A binder to this Hpt domain-containing protein from Spirochaetota faces a mixed surface: its helices set leucines and aromatic rings among lysines, arginines and glutamates. The problem is to cover the oily parts without burying a charge that has no partner. All structures and binding outcomes here come from computation, not experiment.

Target: MMLQFWTMNNPAYPFIENLDEVLERLGGNKALLMKLLGKFGTAYRESGAELIRLLREGQREEAYRLVHSIKGVSSNLGIGALYRSAIELEQKMKSGAYDPLLPETVAFCAELDVTLKYL

Starting antibody Fv: VH: QVQLVQSGGGLVQPGGSLRVSCAASGFSLNDYNMDWVRQAPGKGFEWVGRSQRLLDIWTTEYAASVRGRFTISRHTSEDLLYLELNTVKTEDTAVYFCARGFSIKTPGNFGSYGLDIWGQGTMVTVSS VL: DIQMTQSPSSVSASVGDRVIITCRASQGIDNDLAWYQQKPGRAPRLLIYDASTLLSGVPSRFSGRGSGTEFTLTINSLQPEDFATYYCQQDYFGLPTFGGGTKVEIK

Numbering runs sequentially along each chain, and antibody residues are marked VH or VL. At the start, VH CDR-H2 covers the hydrophobic patch around target L36, CDR-H3 touches target H68, and VL CDR-L3 rests against target Y83. Each variant is built on and compared with the template, the best design so far.

## VH F110Y, VL N31T

Grafting VH F110Y and VL N31T onto the template leaves its predicted grip about unchanged. In CDR-H3, VH F110 packs against target H68 and hydrogen-bonds to it through the backbone; the tyrosine lies against target G72 instead, apparently an even trade. VL position 31 only grazes target K94 either way. Neither change is kept.

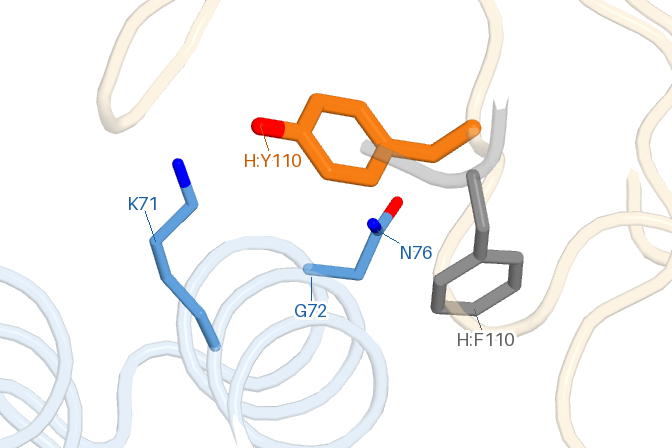
VH F110Y near target K71, G72 and N76, with the old side chain gray (overlaid on the new pose), the new one orange and the target blue. In every panel, a dashed line is a polar contact in that particular model; the text goes by what most predictions agree on, which may be fewer bonds.

## VL Y92T/G94S

When VL Y92T/G94S is modeled, the complex is essentially unaffected. The small threonine gives up the ring's packing against target Y83 and I87, while VL position 94 still just brushes target R25. A new salt bridge from VL D30 to target K71 and a backbone hydrogen bond from VL F93 to target S75 may compensate. The template stays.

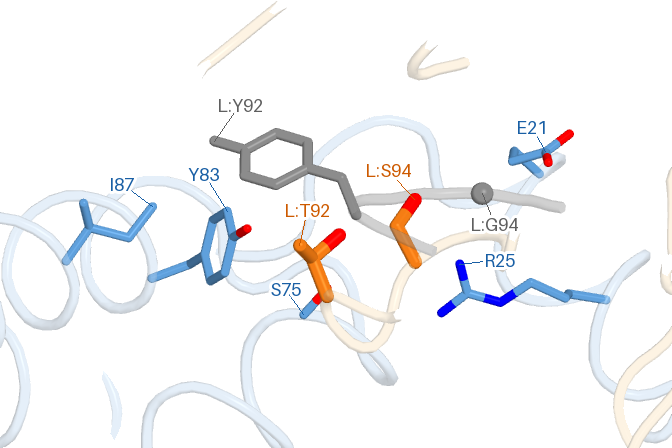
VL Y92T/G94S near target R25, S75, Y83 and I87.

## VL D30K/N31S

The VL D30K/N31S variant's predicted affinity decreases. The CDR-L1 lysine packs against target I87 and pairs with target E88, while the serine loses a faint contact with target K94. The contacts do not explain the decline, though reversing a charge near target lysines could be costly. Both changes are dropped.

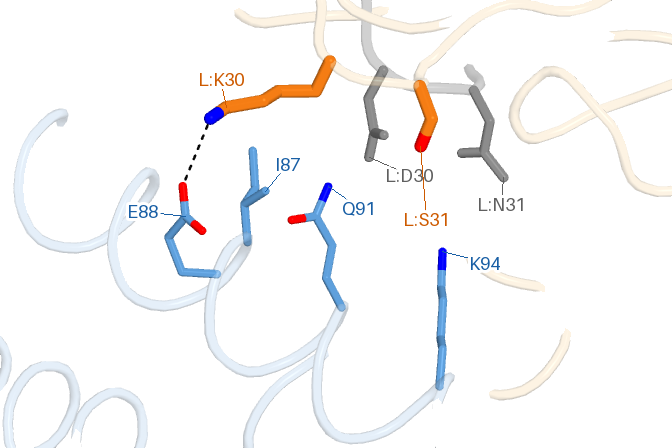
VL D30K/N31S near target I87, E88, Q91 and K94.

## VH L55H, VL Y92F

Grafting on VH L55H and VL Y92F greatly loosens the predicted grip, and no reliable pose emerges. In the template, VH L55 nestles among target L36, K39, F40, Y44 and V73. A polar imidazole in that largely oily pocket seems a likelier culprit than the loss of VL Y92's hydroxyl, but the two are not tested apart. Neither is retained.

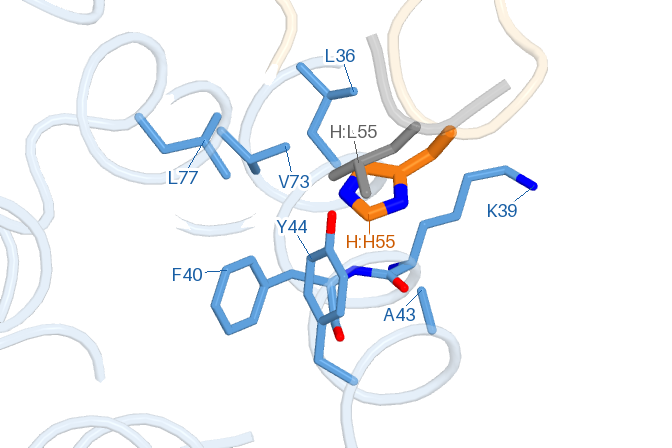
VH L55H, overlaid on the template's pose, among target L36, F40, Y44 and V73.

## VH G111N, VL I29L

When VH G111N and VL I29L are modeled, the complex is stabilized. The asparagine replaces glycine's backbone hydrogen bond to target H68 with packing against target H68 and G72. VL position 29 makes no steady contact before or after, yet its loop engages: VL D30 hydrogen-bonds to target Y83 and takes over target I87 from VL Y92, and VL D32 pairs with target K71. Either change could be responsible, and both enter the template.

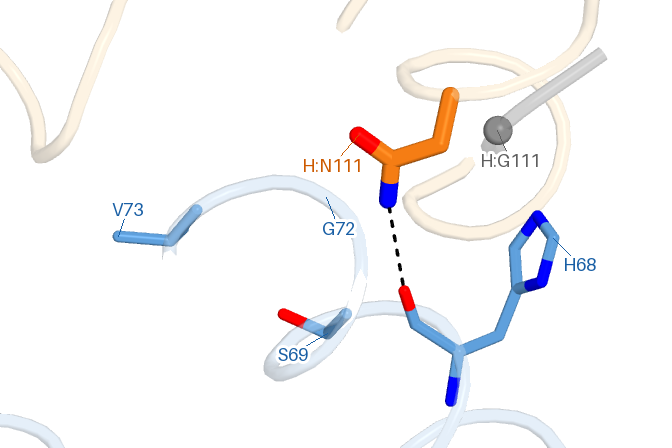
VH G111N beside target H68, S69, G72 and V73.

## VL D32F/L95S

The VL D32F/L95S variant's predicted affinity falls sharply, and its placement is uncertain. Phenylalanine cannot make VL D32's salt bridge to target K71, and serine lacks the bulk that VL L95 lays against target R25. Either loss may matter, and the template is unchanged.

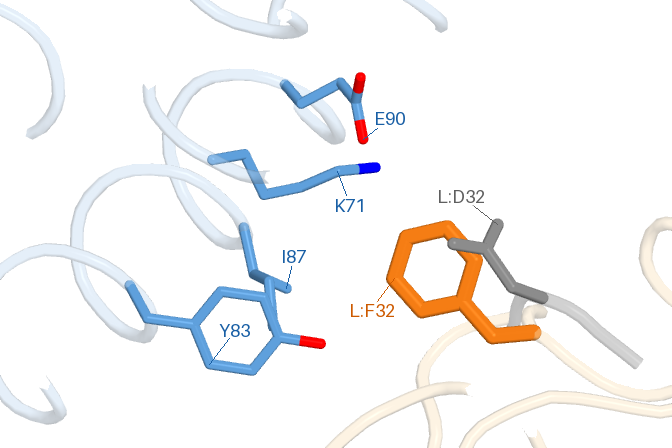
VL D32F near target K71, Y83, I87 and E90.

## VH T59L, VL L95T

Adding VH T59L and VL L95T weakens the predicted grip markedly. VH position 59 packs against target L32 and L36 with either residue, but the shorter VL T95 no longer reaches target R25. The VL D30, D32 and F93 links to target Y83, K71 and R25, respectively, also break, suggesting that VL sits less well. The pair is discarded.

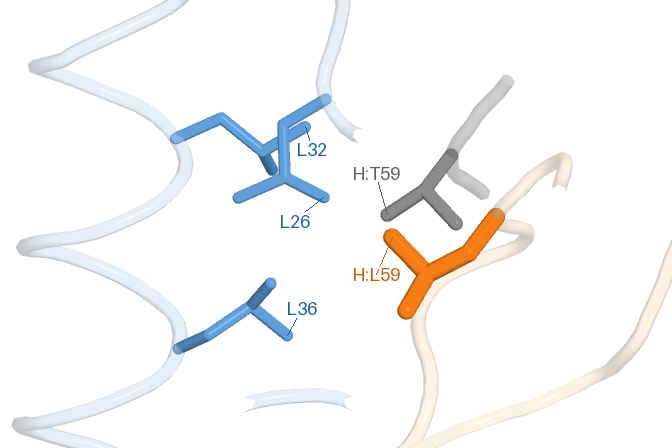
VH T59L against target L26, L32 and L36.

## VH T106D/F110N

Modeling VH T106D/F110N gives a more stable complex. Neither CDR-H3 position holds the target steadily in the template, and afterward the asparagine merely skims target H68. The contacts do not account for the gain; exposing less hydrophobic surface or adding negative charge near target R65 might help. Both changes are carried forward.

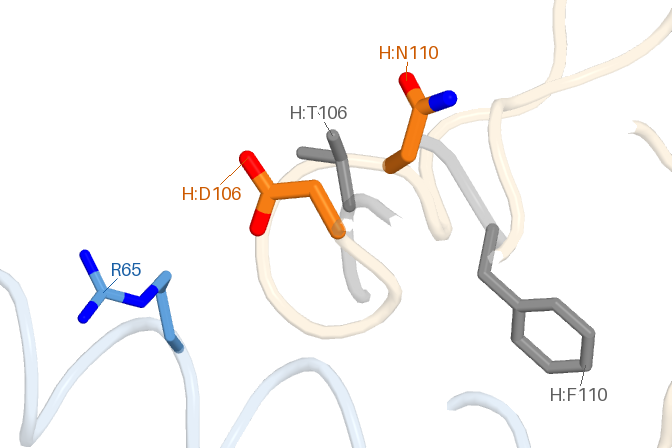
VH T106D/F110N near target R65.

## VH I57K/S112T

The VH I57K/S112T variant's predicted affinity drops steeply, with no dependable pose. In the template, VH I57 lies against target K35, L36 and K39, and the VH S112 backbone hydrogen-bonds to target H68. A lysine at 57 would put positive charge between two target lysines, a plausible but unisolated cause. The template stands.

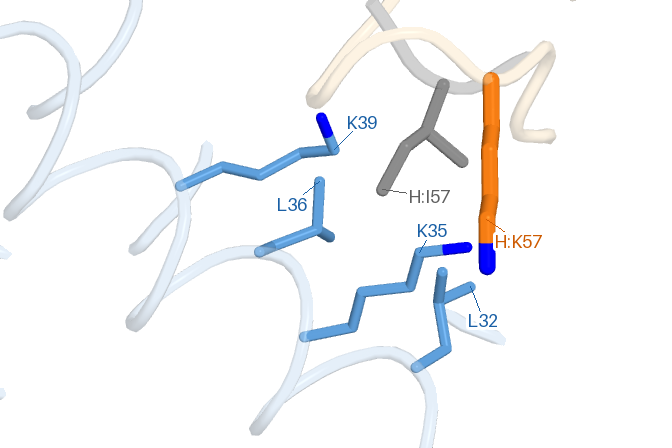
VH I57K, overlaid on the template's pose, near target K35, L36 and K39.

## VH L54Y/N111F

Grafting on VH L54Y/N111F loosens the predicted grip severely and leaves the pose unresolved. VH L54 fits against target L36, V73 and N76, and VH N111 against target G72. Both sit close to a helix, where an aromatic ring may lack room. Neither change is adopted.

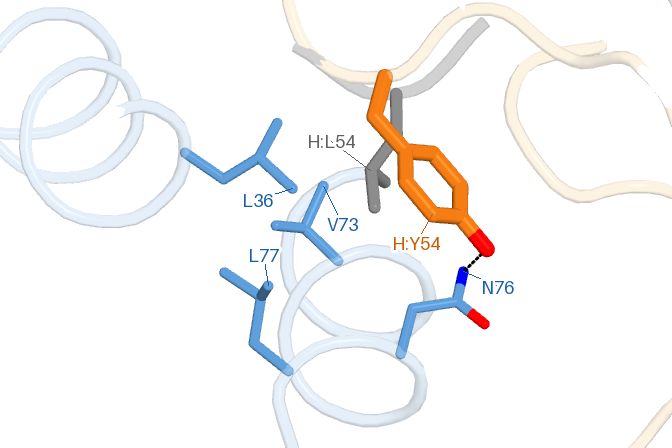
VH L54Y near target L36, V73, N76 and L77.

## VH S112T, VL L95D

When VH S112T and VL L95D are modeled, the complex is strongly destabilized. The aspartate turns a light touch on target R25 into a salt bridge, but the pose shifts. VH position 112 lets go of target H68, VH R67 loses target E21, and VL D30 leaves target Y83 and I87 to pair with target K94, close to the like-charged target E90. The new ion pairs seem not to repay those losses, and the variant is set aside.

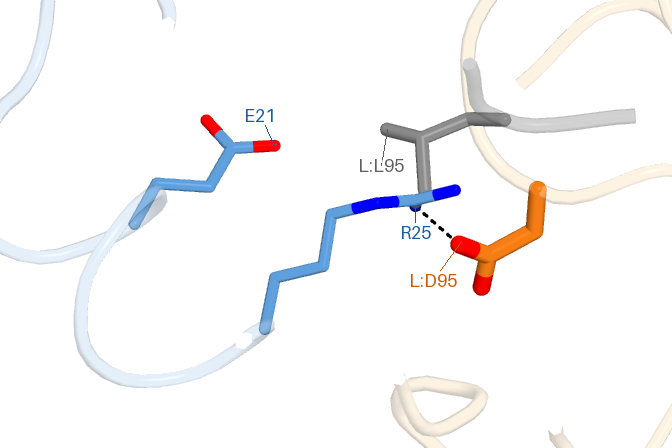
VL L95D beside target E21 and R25.

## VH Q52G, VL F93S

Predicted affinity decreases greatly for VH Q52G with VL F93S. Glycine removes a hydrogen bond to target N76. Serine abandons the ring's broad packing against target S75, G78, G80 and Y83, and the backbone bonds to target R25 and Y83 go too. VH E61 and VL D30 gain salt bridges, evidently too little to compensate. The template remains.

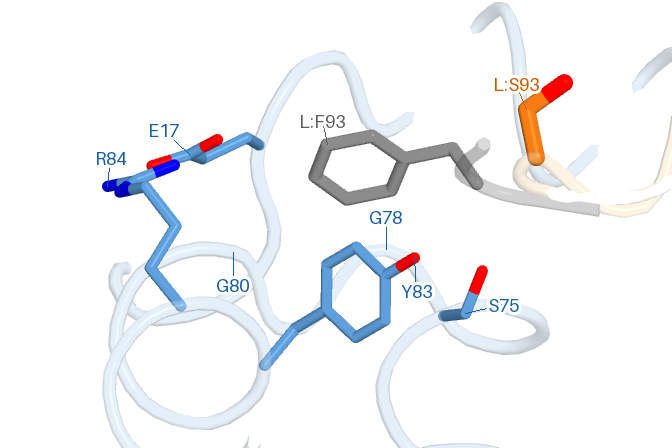
VL F93S near target S75, G78, G80 and Y83.

## VH Q52G, VL Y92S

Grafting on VH Q52G and VL Y92S loosens the predicted grip. The bond to target N76 is lost again, while VL position 92 swaps packing on target Y83 for backbone bonds to target S75 and Y83. The decline is milder than with VL F93S, suggesting that the ring at 93 matters more than the one at 92. Neither change is kept.

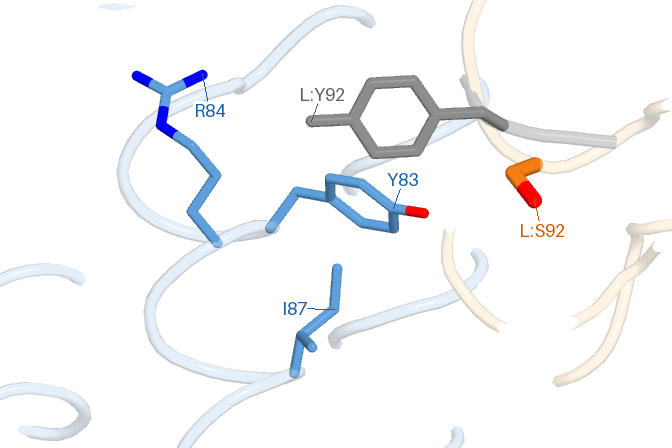
VL Y92S near target Y83, R84 and I87.

## VH G108Y/S112T

When VH G108Y/S112T is modeled, the complex is stabilized. Where glycine only grazed target R65 and H68, tyrosine packs against target A43 and Y44, extending the covered hydrophobic surface. VH position 112 loses its bond to target H68, but VH I104 now meets target R65, and VH D106 and N109 hydrogen-bond to target S69 and Y44, respectively. The ring is the likely contributor, though it is not tested alone. Both changes are kept, so VH S112T is tolerable in at least this setting.

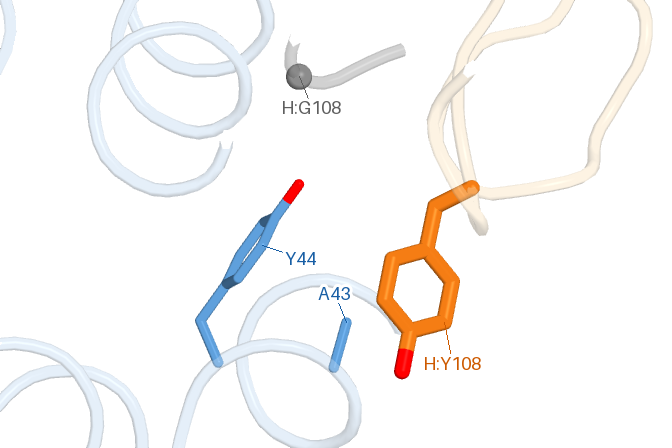
VH G108Y against target A43 and Y44, with the old binder overlaid on the new pose.

## What this target wants

The best design carries VH T106D/G108Y/F110N/G111N/S112T and VL I29L. It has a confidently modeled interface and is predicted to bind far better than the start.

Final Fv: VH: QVQLVQSGGGLVQPGGSLRVSCAASGFSLNDYNMDWVRQAPGKGFEWVGRSQRLLDIWTTEYAASVRGRFTISRHTSEDLLYLELNTVKTEDTAVYFCARGFSIKDPYNNNTYGLDIWGQGTMVTVSS VL: DIQMTQSPSSVSASVGDRVIITCRASQGLDNDLAWYQQKPGRAPRLLIYDASTLLSGVPSRFSGRGSGTEFTLTINSLQPEDFATYYCQQDYFGLPTFGGGTKVEIK

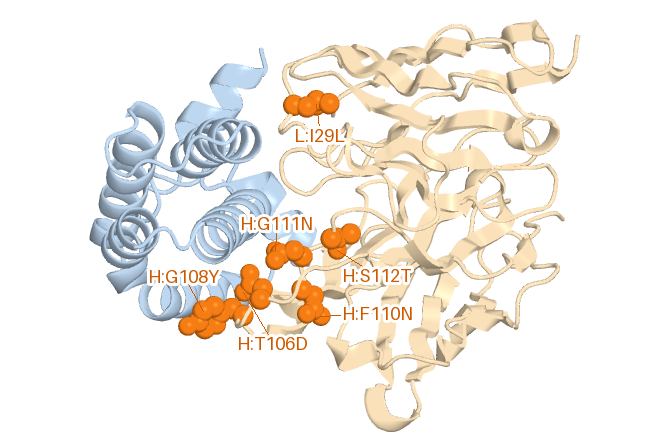
The final complex, with the target pale blue, the binder pale orange and the changed side chains as orange spheres.

Because changes come in pairs, preferences at single positions are inferences. The predictions favor aliphatic side chains at VH L54, L55 and I57 over the target L36 patch, with VH Q52 hydrogen-bonding to target N76. In CDR-H3 they favor a ring at VH 108 against target A43 and Y44, with polar neighbors bonding to target Y44, H68 and S69.

On VL, they favor the F93 ring near target S75 and Y83, L95 against target R25, and aspartates at 30 and 32 facing target Y83 and K71. VL position 92 appears more forgiving. Avoid polar or bulky replacements in the CDR-H2 hydrophobic cluster, positive charge beside the target's lysines, and trading established packing for a salt bridge.